How can an antibody grip a surface that mixes greasy helical side chains with exposed backbone and charged loops? That is the problem posed by this site on an ArpU family transcriptional regulator from Lactobacillaceae.

Target sequence: MMRLDPPDNREVDYSKTRNNVTNWFDTEYSKYQRLANIPVISSVRLSLAPKGTASANSVEDMNVNRANAKQVLEFVEAVINSLGDYKPFLEARYIKKLQTWQIEERLGFGHSQTQTRIRKACALFAQTMDMTAGTQLTAYKD

Starting antibody Fv: VH: QVQLVQSGAEVKKPGSSVKVSCKASGGSFFFAVLHWVRQAPGQGLEWIGRIATLYGRTNYNQKFKGRATITADKSTSTAYMELSSLRSEDTAVYYCAREEFETSGLIQYWGQGTLVTVSS VL: QIQLTQSPSSLSASVGDRVTITCSASSSVLYIYWYQQKPGKAPKAWIYYTSNLQSGVPSRFSGSGSGTDYTLTISSLQPEDFATYYCQQLYSPTYTFGGGTKVEIK

The predicted pose of the binder on its target:
Amino acid sequence: MMRLDPPDNREVDYSKTRNNVTNWFDTEYSKYQRLANIPVISSVRLSLAPKGTASANSVEDMNVNRANAKQVLEFVEAVINSLGDYKPFLEARYIKKLQTWQIEERLGFGHSQTQTRIRKACALFAQTMDMTAGTQLTAYKD
Amino acid sequence: QVQLVQSGAEVKKPGSSVKVSCKASGGSFFFAVLHWVRQAPGQGLEWIGRIATLYGRTNYNQKFKGRATITADKSTSTAYMELSSLRSEDTAVYYCAREEFETSGLIQYWGQGTLVTVSS
Amino acid sequence: QIQLTQSPSSLSASVGDRVTITCSASSSVLYIYWYQQKPGKAPKAWIYYTSNLQSGVPSRFSGSGSGTDYTLTISSLQPEDFATYYCQQLYSPTYTFGGGTKVEIK
Repeated sequence: MMRLDPPDNREVDYSKTRNNVTNWFDTEYSKYQRLANIPVISSVRLSLAPKGTASANSVEDMNVNRANAKQVLEFVEAVINSLGDYKPFLEARYIKKLQTWQIEERLGFGHSQTQTRIRKACALFAQTMDMTAGTQLTAYKD
Repeated sequence: QVQLVQSGAEVKKPGSSVKVSCKASGGSFFFAVLHWVRQAPGQGLEWIGRIATLYGRTNYNQKFKGRATITADKSTSTAYMELSSLRSEDTAVYYCAREEFETSGLIQYWGQGTLVTVSS
Repeated sequence: QIQLTQSPSSLSASVGDRVTITCSASSSVLYIYWYQQKPGKAPKAWIYYTSNLQSGVPSRFSGSGSGTDYTLTISSLQPEDFATYYCQQLYSPTYTFGGGTKVEIK
């Protein structure tokens, strides 16, 4: 369970926070998805590589990077699972990449309520990620 | 089995700095939330700050902001706390401790503590 | 910053006694966490989310409360329960400990 507001009484900027979350999914999350799917490279295949490509240490680094990326993806899944009633909205928007009208139809809410719930889901996600992973996704009003 | 092993006791002069290390094992350091908490002789627990190791963001007790620096090195699974401009009242046992995601807010696993003595 | 006030600061009790320790917050908090510490040892996590016992914590311990007022209760004190108990809260991003309650042999 987490708090929505900081002790200094600043209000969350839901629109800017949603934009930060969208950008994070488009950049950082996509990066981890790509890293997690890099094929395992054996030392036999490495010996056939052109000069200046991966060495045995580079293969170990790639395998470690793949494992780390998988752990990040599992962690993000755990954060999403912690969002309660807002989980389906975050999943629909960023994991299933549904358009707003598809989210409305699937979850049974009007346009205004769907947008409000997506913004709240983003705020909860951002606050959780900031506290647990050290991101800076939550934005505050001036 | 999460284990946190801290560096040994230190004796420091007033005005100097100390850097205490905390090596973690038995859990993913990649997602660790590590805390530093101190306890002066005969006194209670005092929260210094924390680090979320994935992106390295820190938060500090305002009392220590400007004097305490918390860092982490993912390659060695080691966290550090540096306290500068030491005074005699900084004499304490310094603990590192780990918070787990599943029990948010609970400082669950504790190191053995490091005694830092500040004296002339 | 939220202040936590523990009461009493110390108490003396006999084996078998019912013991209640209070933790009062200067403003409303969501959860209180409890720690047990024996002399010369690091604290141990004891109770989380106000009322959930950590693995290995005996069922004679309980936690309760809401808002600003929280308690830790030991229904029948045992010899191994003589320790100092600390409450703690999180009001993001700040963690705060209470001053502690020392439970001593009468």

All structures and outcomes here are computed, with nothing measured in a laboratory. Numbering is sequential along each chain. Each variant is compared with the parent sequence, the best design up to that point.

What happens with heavy-chain S28L, F30V and R50F together? S28 grazes target Q71, F30 rests on target N68 and V72, and R50 lies against target M131 and hydrogen-bonds to its backbone.

Prediction: The variant ranks lower, and its placement is too uncertain to interpret. Phenylalanine cannot supply arginine's hydrogen bond, a plausible cost, though no change is isolated.

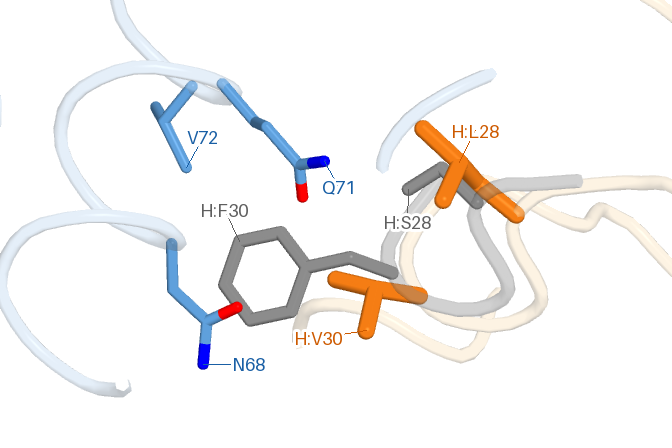
Heavy-chain F30V and S28L near target N68, Q71 and V72, with old side chains gray, new ones orange and target residues blue. These views use one predicted model apiece and draw its polar contacts as dashes; the text counts only contacts that most of the models share.

What about heavy-chain F30N alone, replacing the ring that meets target N68 and V72?

Prediction: The change is predicted to be harmless, and the parent stays. The asparagine hydrogen-bonds to target Q71, and the antibody shifts, bringing the light chain against target P7 and N9 while heavy-chain Y55 loses its bond to target E28. Gains and losses may cancel.

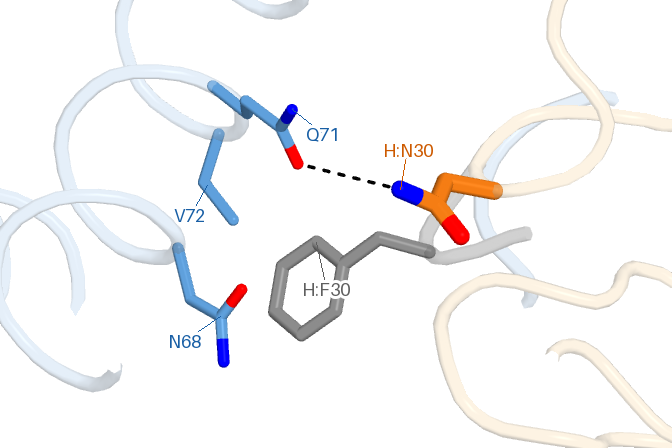
Heavy-chain F30N beside target N68, Q71 and V72.

Heavy-chain S104 has no consistent contact with the target. How does S104I fare?

Prediction: It is predicted to bind better and becomes the parent sequence. Isoleucine reaches target M2 and T132, probably burying nonpolar surface that the small, polar serine leaves open. Light-chain L90 also meets target M131.

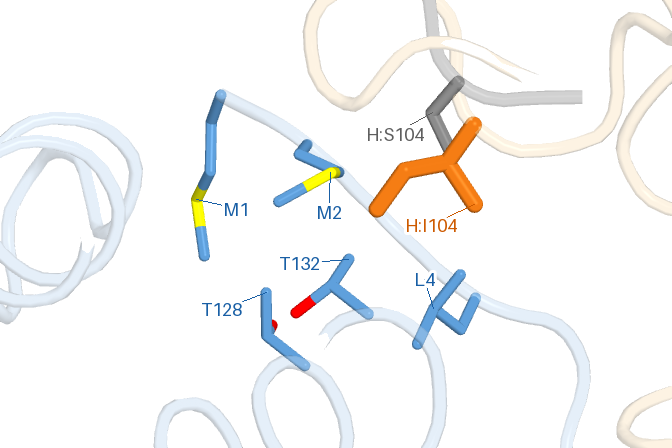
Heavy-chain S104I among target M1, M2, L4, T128 and T132.

Light-chain P93 only brushes target M131. What does P93Y do?

Prediction: The ranking hardly moves, so the change is set aside. Tyrosine settles against target M131, but light-chain L30 loses target R3, perhaps offsetting the gain.

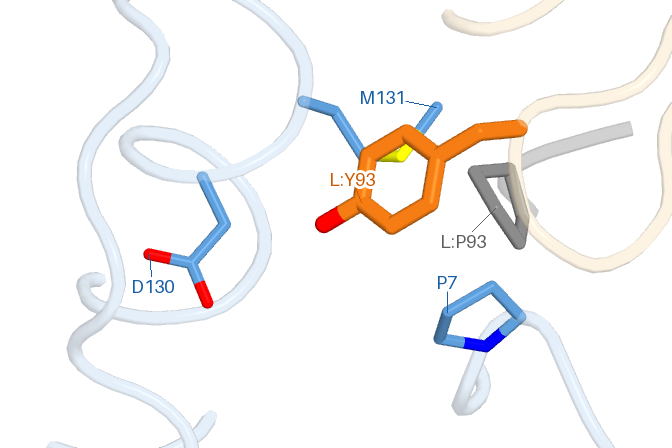
Light-chain P93Y beside target P7, D130 and M131.

What if light-chain P93Y comes with light-chain L30S and heavy-chain F101R? P93 skims target M131, L30 lies along target R3, L4 and D5, and F101 covers target F75, A78, V79 and T132.

Prediction: The combination ranks higher, and all three changes carry forward. Light-chain Y93 contacts target P7, D130 and M131, light-chain S30 hydrogen-bonds to target D5, and heavy-chain R101 retains target F75. A hydroxyl plausibly suits the aspartate better than leucine does, but the credit cannot be assigned to one change.

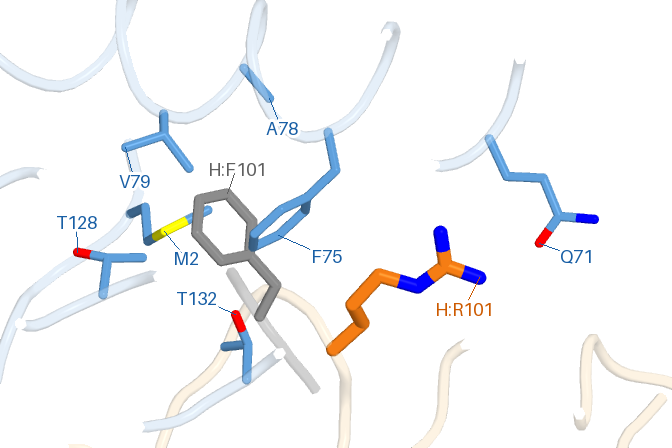
Heavy-chain F101R with target residues including F75, A78, V79 and T132.

How do heavy-chain F31L, L54F and R57N compare? F31 touches target V72, F75, T132 and A133; L54 touches target V72 and A133; R57 meets target G134 and bonds to the backbone of target T135.

Prediction: This variant is predicted to bind far worse. L31 contacts target Q71, V72 and F75, N57 lacks the backbone bond, and F54 reaches target Y32. Neighboring heavy-chain Y55 loses its bond to that tyrosine, so crowding by the new ring may contribute.

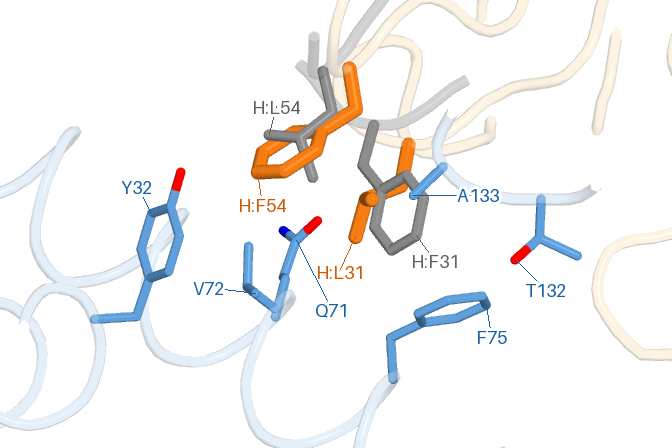
Heavy-chain F31L and L54F near target Y32, V72, F75 and A133.

What follows from heavy-chain F30L with light-chain Y31W and S92N? F30 touches target N68, Y31 touches target D5, and S92 hydrogen-bonds to target D8 and the backbone of target P7.

Prediction: The set is computed to be strongly unfavorable. Leucine keeps target N68, tryptophan moves to target M2, and asparagine only skims target D5 and P7. Losing the serine's hydrogen bonds is a likely contributor.

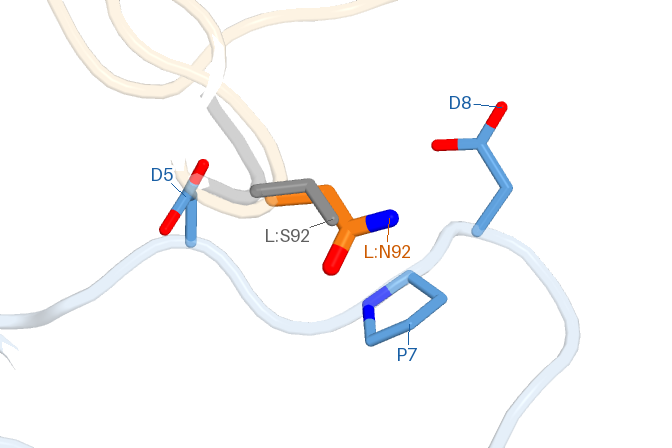
Light-chain S92N beside target D5, P7 and D8.

Suppose light-chain S92N instead accompanies light-chain Y49D and heavy-chain R50Y. S92 holds target P7 and D8, Y49 rests on target R3, and R50 bonds to the backbone of target M131. What results?

Prediction: These changes are predicted to impair binding. Asparagine touches target P7 without the hydrogen bonds, aspartate finds no lasting partner, and the new tyrosine scarcely reaches target M131. Lost polar anchors may be responsible, though their separate costs are unknown.

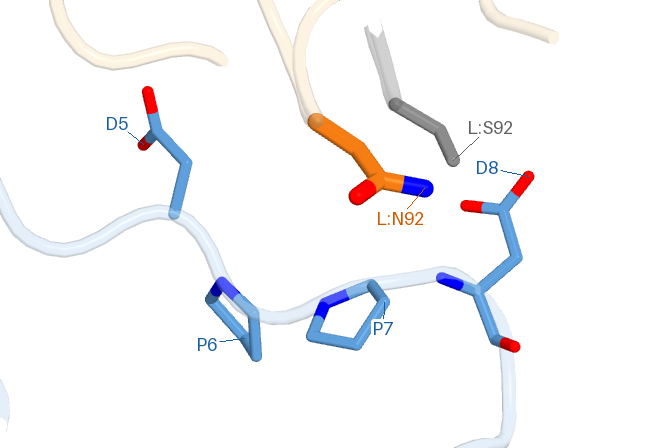
Light-chain S92N with target D5, P6, P7 and D8.

Heavy-chain R101 leans on target F75. How does R101Y rank?

Prediction: It ranks lower, although tyrosine covers target F75, A78, V79, S82 and T132. The antibody shifts, breaking the bond from heavy-chain S28 to target Q71 and rearranging nearby packing. Accommodating a ring here may cost more elsewhere than it gains locally.

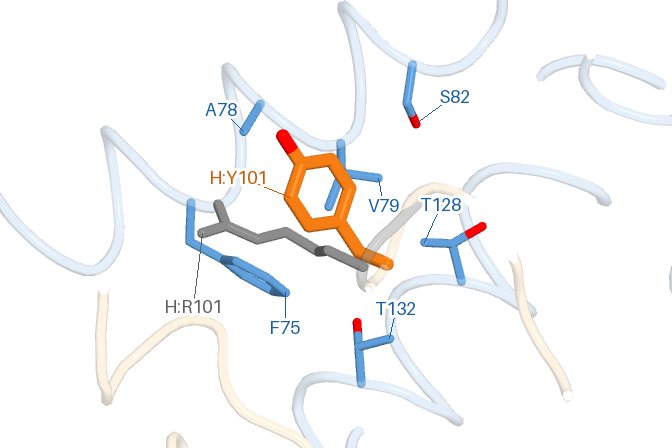
Heavy-chain R101Y near target F75, A78, V79 and S82, with the parent overlaid on the new pose.

What is the effect of heavy-chain V33H with light-chain Y49E and Y91T? V33 sits against target T132, Y49 against target R3, and Y91 against target D8 while bonding to the backbone of target N9.

Prediction: The variant ranks far lower, with no reliable model of the complex. Histidine may fit poorly in valine's space, or the tyrosines may be missed, but both ideas are conjecture.

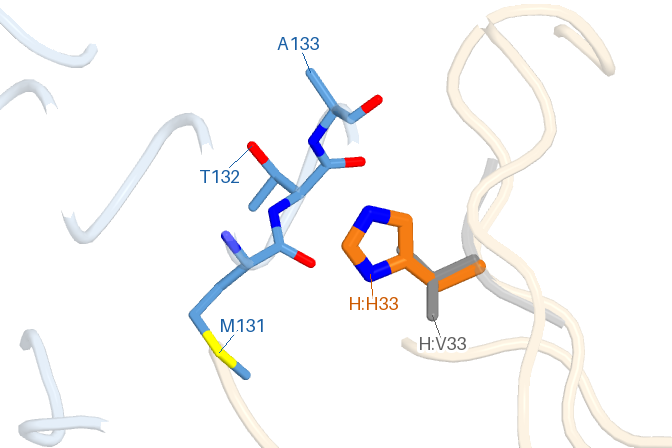
Heavy-chain V33H near target M131, T132 and A133, with the variant overlaid on the parent's pose.

Heavy-chain Y55 hydrogen-bonds to target W24, E28 and Y32 and lies along target A133 to T135. What does Y55M do?

Prediction: The change is predicted to be harmful. Methionine preserves the loop packing and the backbone bond to target A133, but loses the side-chain hydrogen bonds. This suggests that tyrosine's hydroxyl matters.

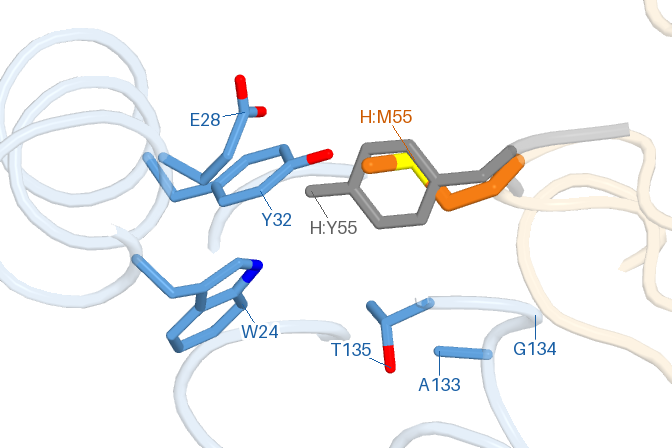
Heavy-chain Y55M among target W24, E28, Y32 and A133 to T135.

How about heavy-chain A52Y and R101T with light-chain Y49W? A52 lightly touches target T132 to G134, R101 meets target F75, and Y49 meets target R3.

Prediction: Together they are computed to be unfavorable. The new tyrosine spans target M131 to G134 and bonds to the backbone there, threonine makes only glancing contact, and tryptophan meets target M2. Heavy-chain F31 and V33 both lose target T132, so the added bulk may displace its neighbors.

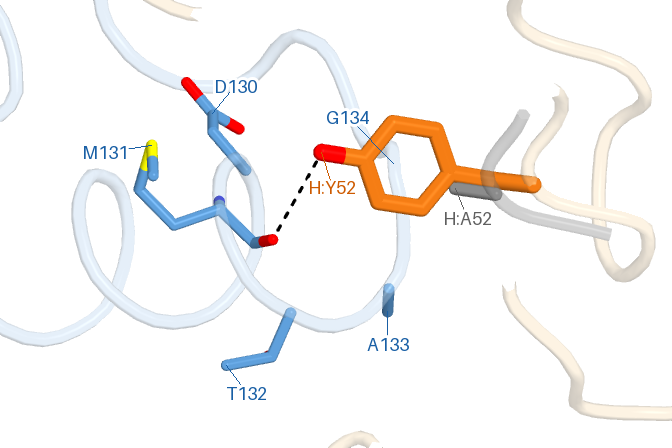
Heavy-chain A52Y beside target D130 to G134.

Heavy-chain R57 contacts target G134 and bonds to the backbone of target T135. Where does R57K stand?

Prediction: It ranks about level, and the parent is retained. Lysine keeps target G134 without the hydrogen bond, suggesting that this bond is dispensable.

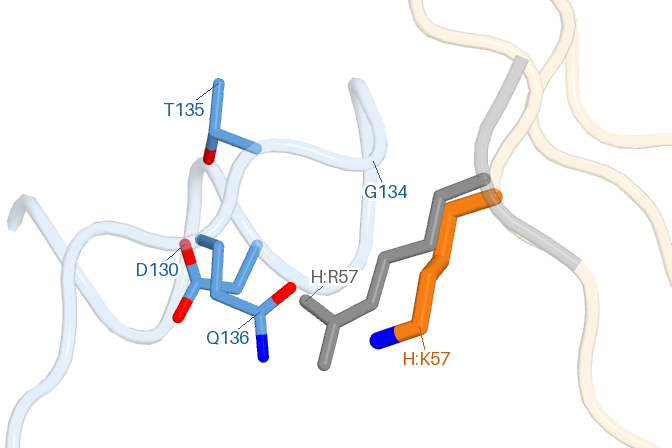
Heavy-chain R57K near target D130, G134, T135 and Q136.

Light-chain Y31 rests against target D5. What comes of Y31H?

Prediction: It is predicted to be harmless but is not adopted. Histidine has no stable contact, and light-chain Y91 and S92 lose bonds to the target backbone. The contacts do not explain why this is tolerated.

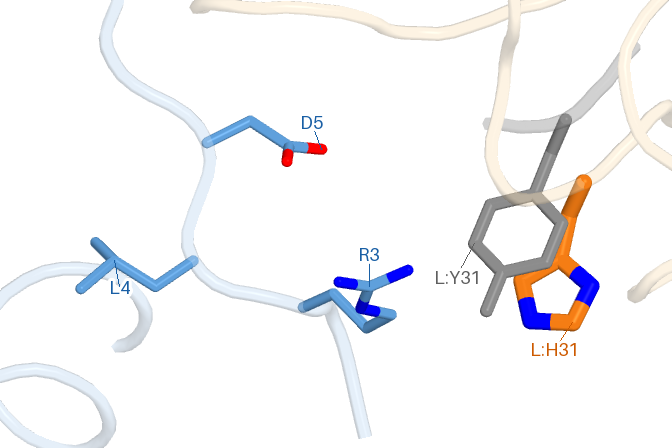
Light-chain Y31H beside target R3, L4 and D5.

Heavy-chain F31 contacts target V72, F75, T132 and A133. How does F31V fare?

Prediction: It is predicted to improve binding and is kept. Valine retains target V72 and F75, while heavy-chain S28, F30 and A52 gain packing against target Q71, V72 and A133, respectively. Some contacts go, including the bond from heavy-chain Y55 to target Y32. The compact side chain may let its neighbors seat better; leucine here appears only alongside other changes, so it offers no clean comparison.

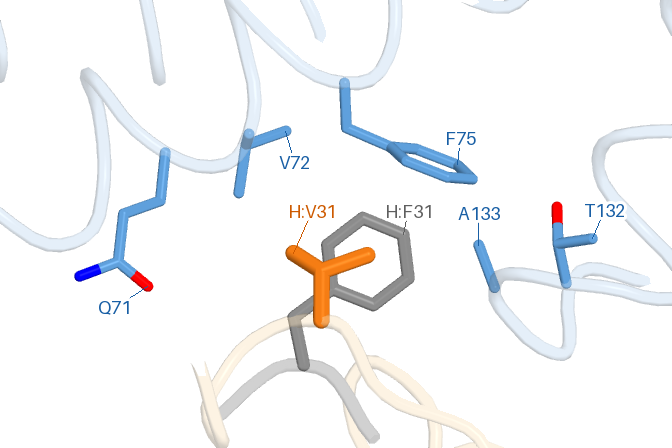
Heavy-chain F31V among target Q71, V72, F75, T132 and A133.

The best design overall carries heavy-chain F31V, F101R and S104I with light-chain L30S and P93Y. It ranks far higher than the start, and its interface is modelled with confidence.

Final sequence: VH: QVQLVQSGAEVKKPGSSVKVSCKASGGSFFVAVLHWVRQAPGQGLEWIGRIATLYGRTNYNQKFKGRATITADKSTSTAYMELSSLRSEDTAVYYCAREERETIGLIQYWGQGTLVTVSS VL: QIQLTQSPSSLSASVGDRVTITCSASSSVSYIYWYQQKPGKAPKAWIYYTSNLQSGVPSRFSGSGSGTDYTLTISSLQPEDFATYYCQQLYSYTYTFGGGTKVEIK

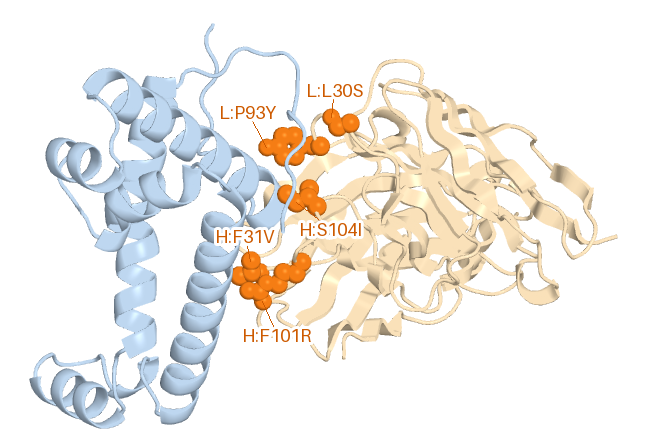
The whole final complex, with the target pale blue, the binder pale orange and side chains that differ from the start as orange spheres.

Against this target, the predictions favor aliphatic side chains on the nonpolar patches: heavy-chain V31 at target V72 and F75, and heavy-chain I104 at target M2 and T132. They also favor a hydrogen-bonding tyrosine at heavy-chain 55, facing target W24 and E28, and arginine over tyrosine at heavy-chain 101. Single changes support each of these preferences.

Grouped changes argue more tentatively for keeping heavy-chain R50 at the backbone of target M131, with modestly sized nonpolar residues at heavy-chain 33, 52 and 54. Along the target's acidic N-terminal loop, they favor the small hydroxyl side chains of light-chain S30 and S92 and the rings of light-chain Y91 and Y93. Heavy-chain 30 and 57 and light-chain 31 tolerate some variation. The predictions disfavor removing the polar anchors, or adding large rings that gain contact by displacing their neighbors.